A binder for this site on the major sperm protein of Bursaphelenchus has to reconcile several kinds of chemistry. The surface combines greasy and aromatic side chains with charged groups and exposed backbone, and any polar atom that loses its water on binding needs a new partner.

The target sequence was: MPVTLEPHEERRGSIYALSNSSSYSNLAETFNLHTEILPNKPHEPTFKLGLEPIDGACFRIDQNHSEPAHIRIFLENNTDQRQTFKIKTTLTEKLRAKPPLGIIEPHSELSIRISYNAKEIPDGLHYIAIYHIKLTDQTDEELKDLREFWKKNPNFDGVRRIVLNFEIDFADE

The starting design was an 83-residue helical minibinder: SERRARMRAIREKARKVADAINSGTFTEETRESIPFESWEDLRDFVVVMLTDIAQNSELSPERQEQFLQVLLGFVDLFRRRNQ

A model of the two together, with the target as the first chain:
């Protein structure tokens, strides 16, 4: 049986996980890797777009000003096919993505701004999930409404989950 | 952009290594043909590879360990070159 990383048990699981390997522990210590890497669910396809940051994201919350905290995600389509993407999150009421959906032309990149509109550190584990579908023979009419396209085409070609970290910024006034 | 080009080069190295492991053609000559000029480049390469390994739910523990041993070898080579 292939190694299966269960979403509910990825951090405490009884199933073999990457973090249980002494080789992984050596690499993680060598490079000071502290960002949690969330596994895909069983049978979810691997993410095929370029992504930065490669090791997670952190919102710096300024409680002295009303402006939201922002991070920026870069997606790169290194394929010869157009790719559509969709972003979901565990913090739907507090996070905004601009854009939350889109198309990335072949050999192109796109920047997404993620905004956190609260001033408290949220409880629990939070992440964004980025899904993509390779576009081949789809017409401009089919892609006119990407929300409808994604409803009609639930079988995505890749997914990646990115842990969101939060820190209070104690900068002087 | 320079950042985009750098990461594209790192991802290409990761693809080449993964292909060689998956096809059973990875050798020490393969490792020596894929140099890293800085610790930061090696780190980013390792992070990309670890992410790919963790996200691939079809990899057996034996295959995962194979990838990890190859990555450790790249670290060892970099350290030898910088003595």
């Amino acid at each position: 049986m292939p190694v299966t990383l269960e979403p509910h048990e990825e951090r405490r699981g009884s199933i073999y996980a990457l973090s249980n390997s002494s080789s992984y522990s050596n690499l993680a210590e060598t490079f000071n890797l502290h960002t949690e890497i969330l596994p895909n669910k069983p049978h979810e396809p691997t993410f095929k777009l370029g992504l930065e940051p490669i090791d997670g994201a952190c919102f710096r919350i300024d409680q002295n000003h009303s402006e939201p905290a922002h991070i920026r995600i870069f997606l790169e389509n290194n394929t010869d096919q157009r790719q559509t993407f969709k972003i979901k999150t565990t913090l739907t009421e507090k996070l905004r993505a601009k854009p939350p959906l889109g198309i990335i032309e072949p050999h192109s990149e796109l920047s997404i701004r993620i905004s956190y509109n609260a001033k408290e550190i949220p409880d629990g584990l939070h992440y964004i999930a980025i899904y993509h579908i390779k576009l081949t023979d789809q017409t401009d009419e089919e892609l006119k409404d990407l929300r409808e396209f994604w409803k009609k085409n639930p079988n995505f070609d890749g997914v990646r989950r990115i842990v969101l970290n939060f820190e209070i910024d104690f900068a002087d006034e | 952009s320079e950042r985009r080009a750098r990461m594209r080069a790192i991802r290409e190295k990761a693809r080449k290594v993964a292909d060689a492991i998956n096809s059973g053609t990875f050798t020490e000559e393969t490792r020596e043909s894929i140099p890293f000029e800085s610790w930061e480049d090696l780190r980013d390469f390792v992070v990309v590879m670890l992410t790919d390994i963790a996200q691939n739910s079809e990899l057996s523990p034996e295959r995962q360990e194979q990838f990890l041993q190859v990555l450790l070898g790249f670290v060892d080579l970099f350290r030898r070159r910088n003595q």

All structures and binding effects described here were predicted by computation, and none was measured.

At the start, the binder's helix 1 presented arginines to the target's E52, E76 and E109. Helix 3 ran across target F31, I54 and R160, while helix 4 lay against target S23, Y24 and L27. Each design was made from the parent sequence, meaning the best one so far, and compared with it.

The first design carried R31E in helix 2, and is expected to leave affinity about the same. Neither the arginine nor the glutamate made lasting contact with the target, which probably explains why a full charge reversal mattered so little.

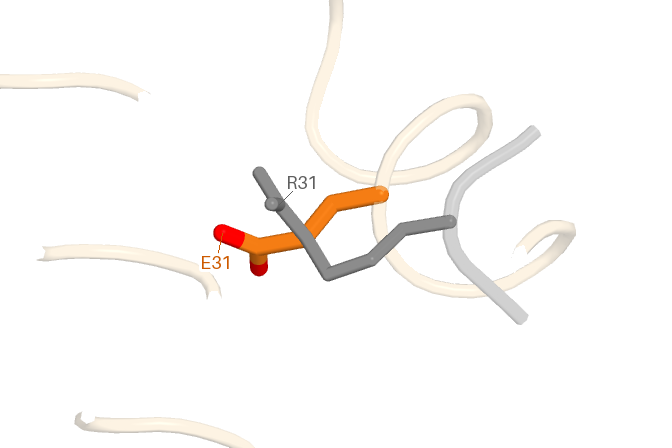
The binder's R31E, with the old side chain in gray and the new in orange; target residues, blue in close-ups, were too distant to be drawn here. Dashes in these pictures mark polar contacts in a single prediction; the text follows the consensus of the predictions, so the two can differ.

L59K, in the loop between helices 3 and 4, is expected neither to help nor to hurt. Neither side chain engaged the target steadily. Elsewhere, binder Q55 gained a hydrogen bond to the backbone of target V159, and binder L68 lost contact with target L18.

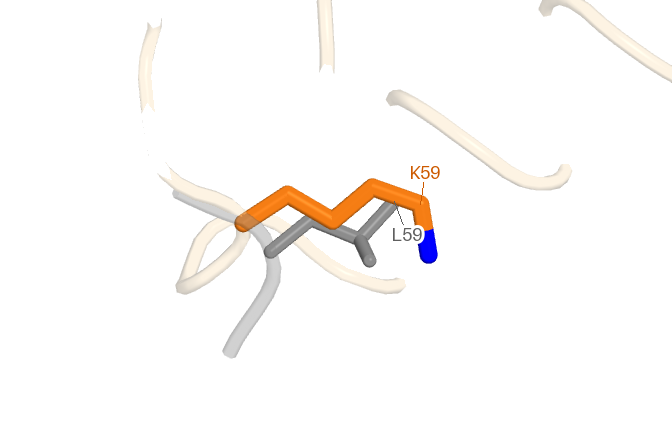
The binder's L59K, with no target residue near enough to show.

The next design combined V47S/Q55D in helix 3, a pair expected to reduce affinity. Valine had rested against target L33, I54 and D55, whereas the smaller, polar serine reached only I54. At binder position 55, packing against target N40 and R160 gave way to a backbone hydrogen bond with N40 and a salt bridge with R160. Binder D52 also paired with that arginine. The lost packing may have outweighed the new charge pairs, though this design could not separate the two replacements.

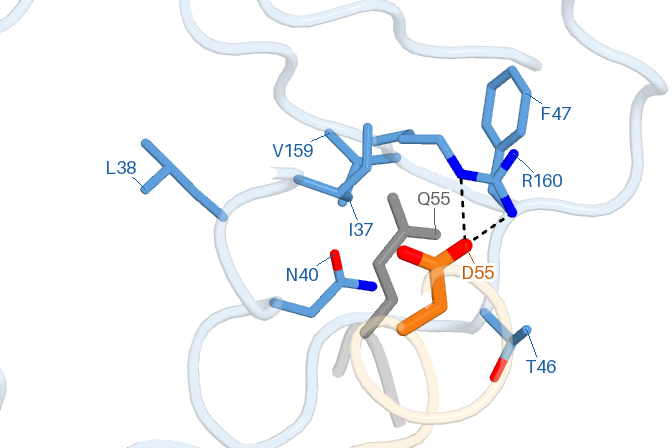
The binder's Q55D, near target N40, T46, F47 and R160.

With L50F in helix 3, little change in affinity is expected. Leucine had touched target Y24, and phenylalanine extended that contact to L27, L33 and I37. There was apparently room for a ring, but covering more hydrophobic surface brought no clear benefit.

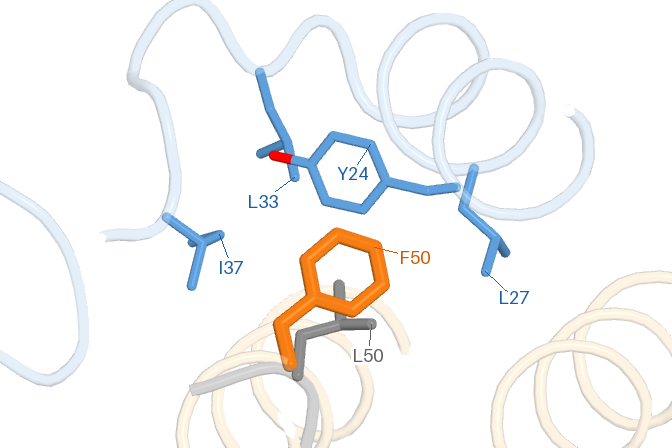
The binder's L50F, among target Y24, L27, L33 and I37.

The loop replacement E58Q is expected to make no real difference. Glutamate had no stable partner on the target, and its neutral counterpart only grazed target H43, suggesting that this charge contributed little.

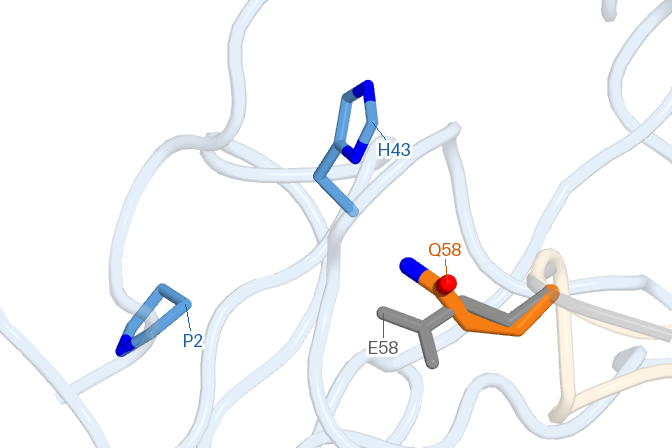
The binder's E58Q, with target P2 and H43.

In helix 4, L71Y is expected to keep affinity where it was. Tyrosine leaned on target L27 just as leucine had, and its hydroxyl found no hydrogen bond across the interface.

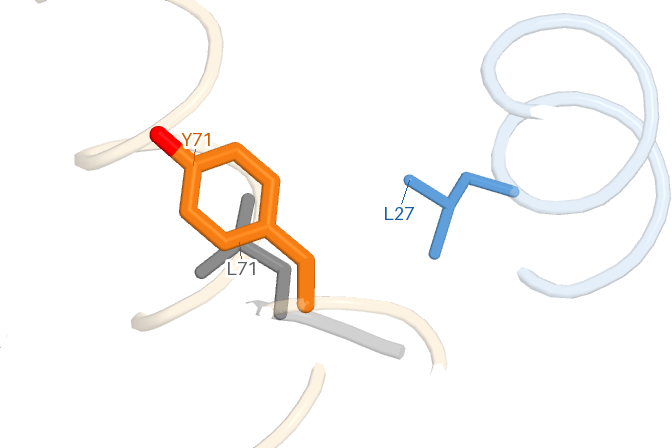
The binder's L71Y, beside target L27.

One residue along came L72F, also expected to be neutral. Both side chains lay against target S23, N26 and L27, so the extra bulk reached nothing new.

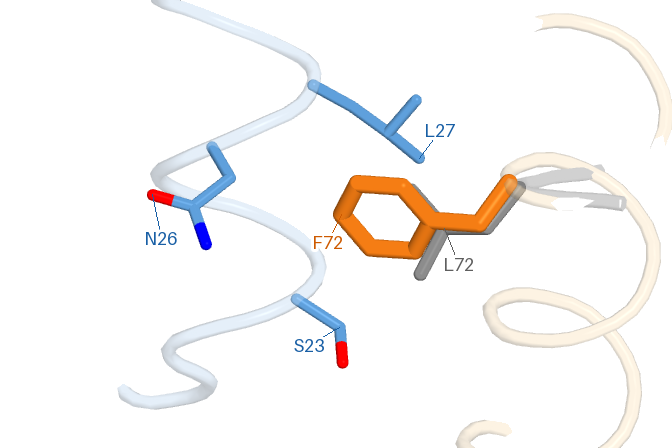
The binder's L72F, with target S23, N26 and L27.

A54Q, near the end of helix 3, is not expected to shift affinity appreciably. Alanine had only brushed target L18, I37, P39 and N40, while glutamine settled against the first three. The cost of putting a polar amide among nonpolar groups may have offset the closer fit. The starting design remained the parent sequence.

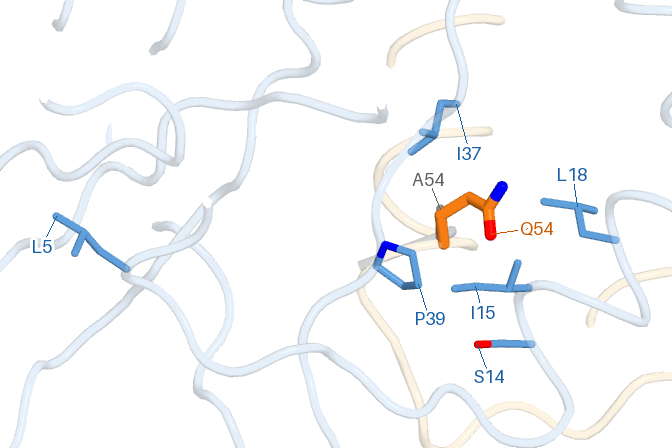
The binder's A54Q, near target L18, I37 and P39.

L50R, in helix 3, is expected to enhance affinity. Arginine kept leucine's contact with target Y24, added a hydrogen bond to it and reached target I37. Its long hydrocarbon stem and polar tip plausibly suited a tyrosine, which offers both a ring and a hydroxyl; phenylalanine had supplied only packing. Elsewhere, binder R8 and Q55 gained hydrogen bonds to target N78 and N40, respectively. This design became the parent sequence.

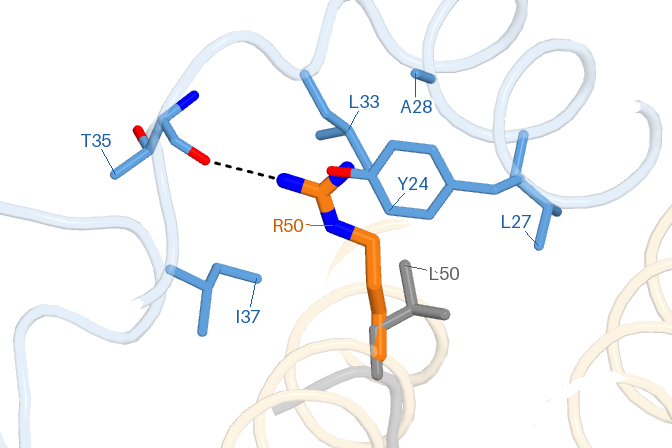
The binder's L50R, with target Y24, L27, L33 and I37.

At the same position, R50Y is expected to hurt. Tyrosine sat against target L18, Y24 and I37 but lacked arginine's hydrogen bond to Y24. A hydroxyl fixed on a rigid ring may have been unable to reach where the flexible arginine did. R50 stayed.

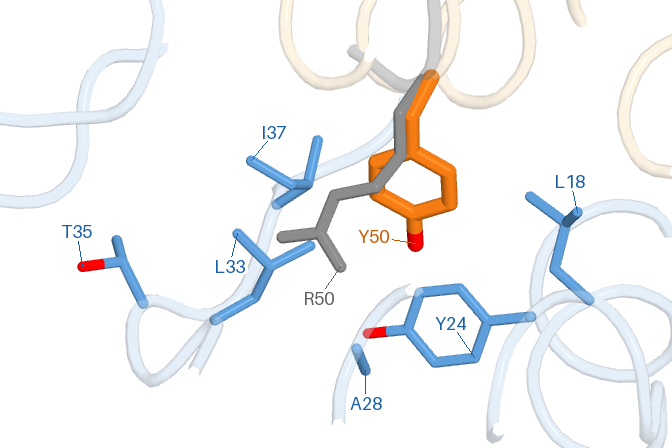
The binder's R50Y, near target L18, Y24 and I37.

The following design introduced L72I in helix 4, and it is expected to help. Isoleucine retained leucine's contacts with target S23 and L27 but dropped N26, and binder R8 lost its hydrogen bond to target N78. These contacts did not explain the gain. L72I joined L50R in the parent sequence.

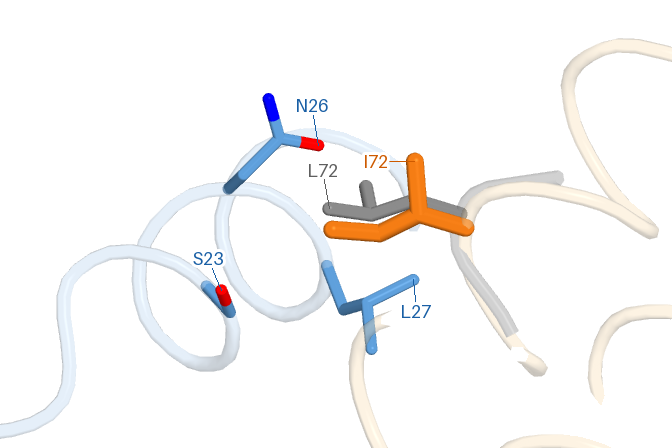
The binder's L72I, beside target S23, N26 and L27.

R4H, in helix 1, is expected to reduce affinity sharply. Arginine had formed a salt bridge with target E109. Histidine still touched E109 and added target F74, but the bridge was gone. Being shorter and mostly uncharged at neutral pH, it was probably a poor match for this acidic patch.

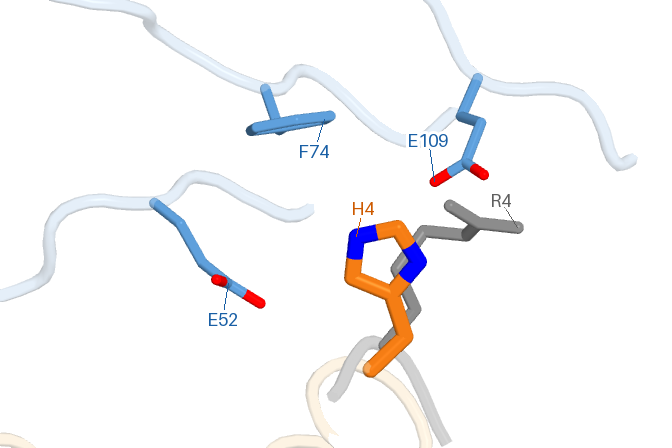
The binder's R4H, with target E52, F74 and E109.

R11Q/V75T altered helices 1 and 4 together, and is expected to hurt badly. Arginine had touched target G50, donated a hydrogen bond to the L51 backbone and paired with E76; glutamine kept none of this. Threonine preserved valine's contact with target F31. Binder R50 and Q55 also lost hydrogen bonds. The contacts pointed toward R11Q as the larger problem, but neither replacement was tried alone, and neither was kept.

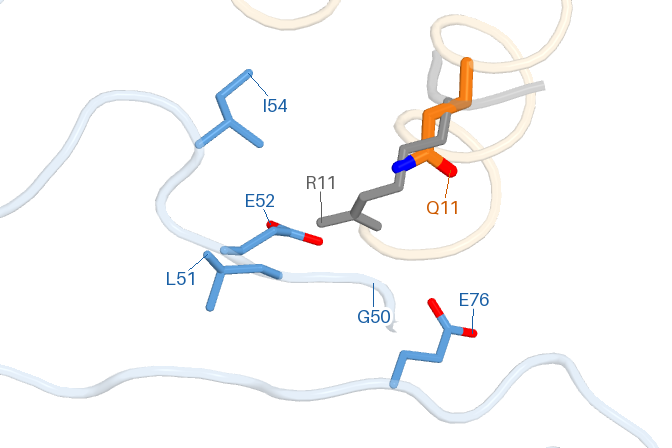
The binder's R11Q, near target G50, L51 and E76.

Made on its own in helix 3, Q55D is expected to reduce affinity. In this parent sequence, glutamine lay against target I37 and R160 and made hydrogen bonds with N40, R160 and the R161 backbone. Aspartate traded these for contact with N40 and a salt bridge to R160. One charge pair apparently could not replace the network made by the longer, neutral residue.

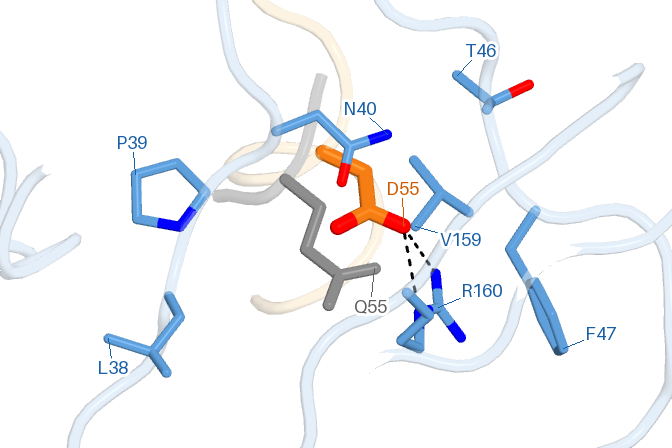
The binder's Q55D, with target N40, F47, V159 and R160.

The pair T51N/R79K, in helices 3 and 4, is expected to enhance affinity. Threonine had rested on target R160, whereas asparagine made a hydrogen bond to the backbone of target I54. Binder R79 had only skimmed target T30, and lysine had no lasting contact. Meanwhile, the salt bridge to target E109 passed from binder R4 to R3. The new backbone bond was a plausible source of the gain, although the two replacements were not separated. Both entered the parent sequence.

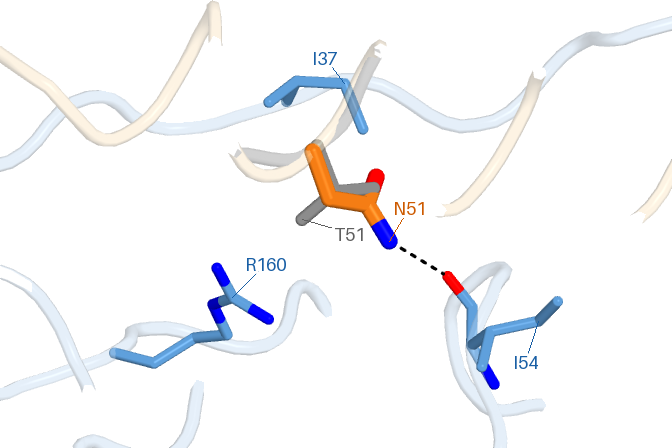
The binder's T51N, among target I37, I54 and R160.

For N51F, in helix 3, a large reduction in affinity is expected. Phenylalanine pressed against target I37 and R160, but its ring could not form the hydrogen bond to the I54 backbone. Neighboring binder R50 also lost a salt bridge with target D55. Hydrophobic bulk seemed to disrupt a polar arrangement here, and N51 was retained.

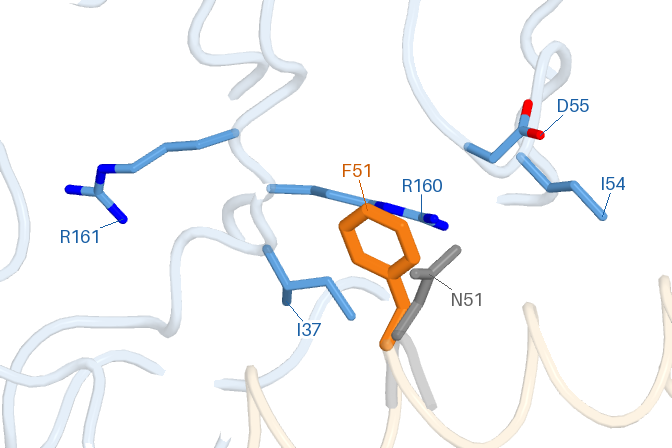
The binder's N51F, near target I37, I54, D55 and R160.

The best design overall carried L50R/T51N/L72I/R79K. These replacements are expected to enhance affinity greatly over the start, and the interface was predicted with confidence.

Its sequence was: SERRARMRAIREKARKVADAINSGTFTEETRESIPFESWEDLRDFVVVMRNDIAQNSELSPERQEQFLQVLIGFVDLFKRRNQ

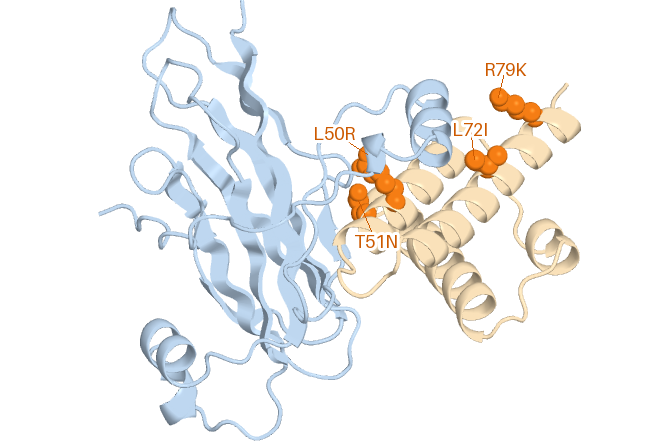
The whole final complex, with the target in pale blue, the binder in pale orange and side chains that differ from the start as orange spheres.

The predictions favored a binder that met each part of this site with its own chemistry. On helix 1, that meant arginines at positions 3, 4, 8 and 11, facing the target's E52, E76 and E109. On helix 3, it meant well-placed hydrogen bonds: a long, flexible arginine at 50 for target Y24, a compact asparagine at 51 for the target's I54 backbone, and glutamine at 55 for target N40 and R160. Nonpolar binder residues, including W39, L42, V46, V47, L71 and V75, covered the target's L27, F31 and L33, and isoleucine was preferred at binder position 72.

The predictions disfavored histidine at binder position 4, tyrosine in place of R50, phenylalanine at 51 and aspartate at 55, as well as the paired replacements that removed R11 or V47. Changing charges away from the interface, or enlarging a side chain merely to touch more of the target, brought no expected gain in affinity.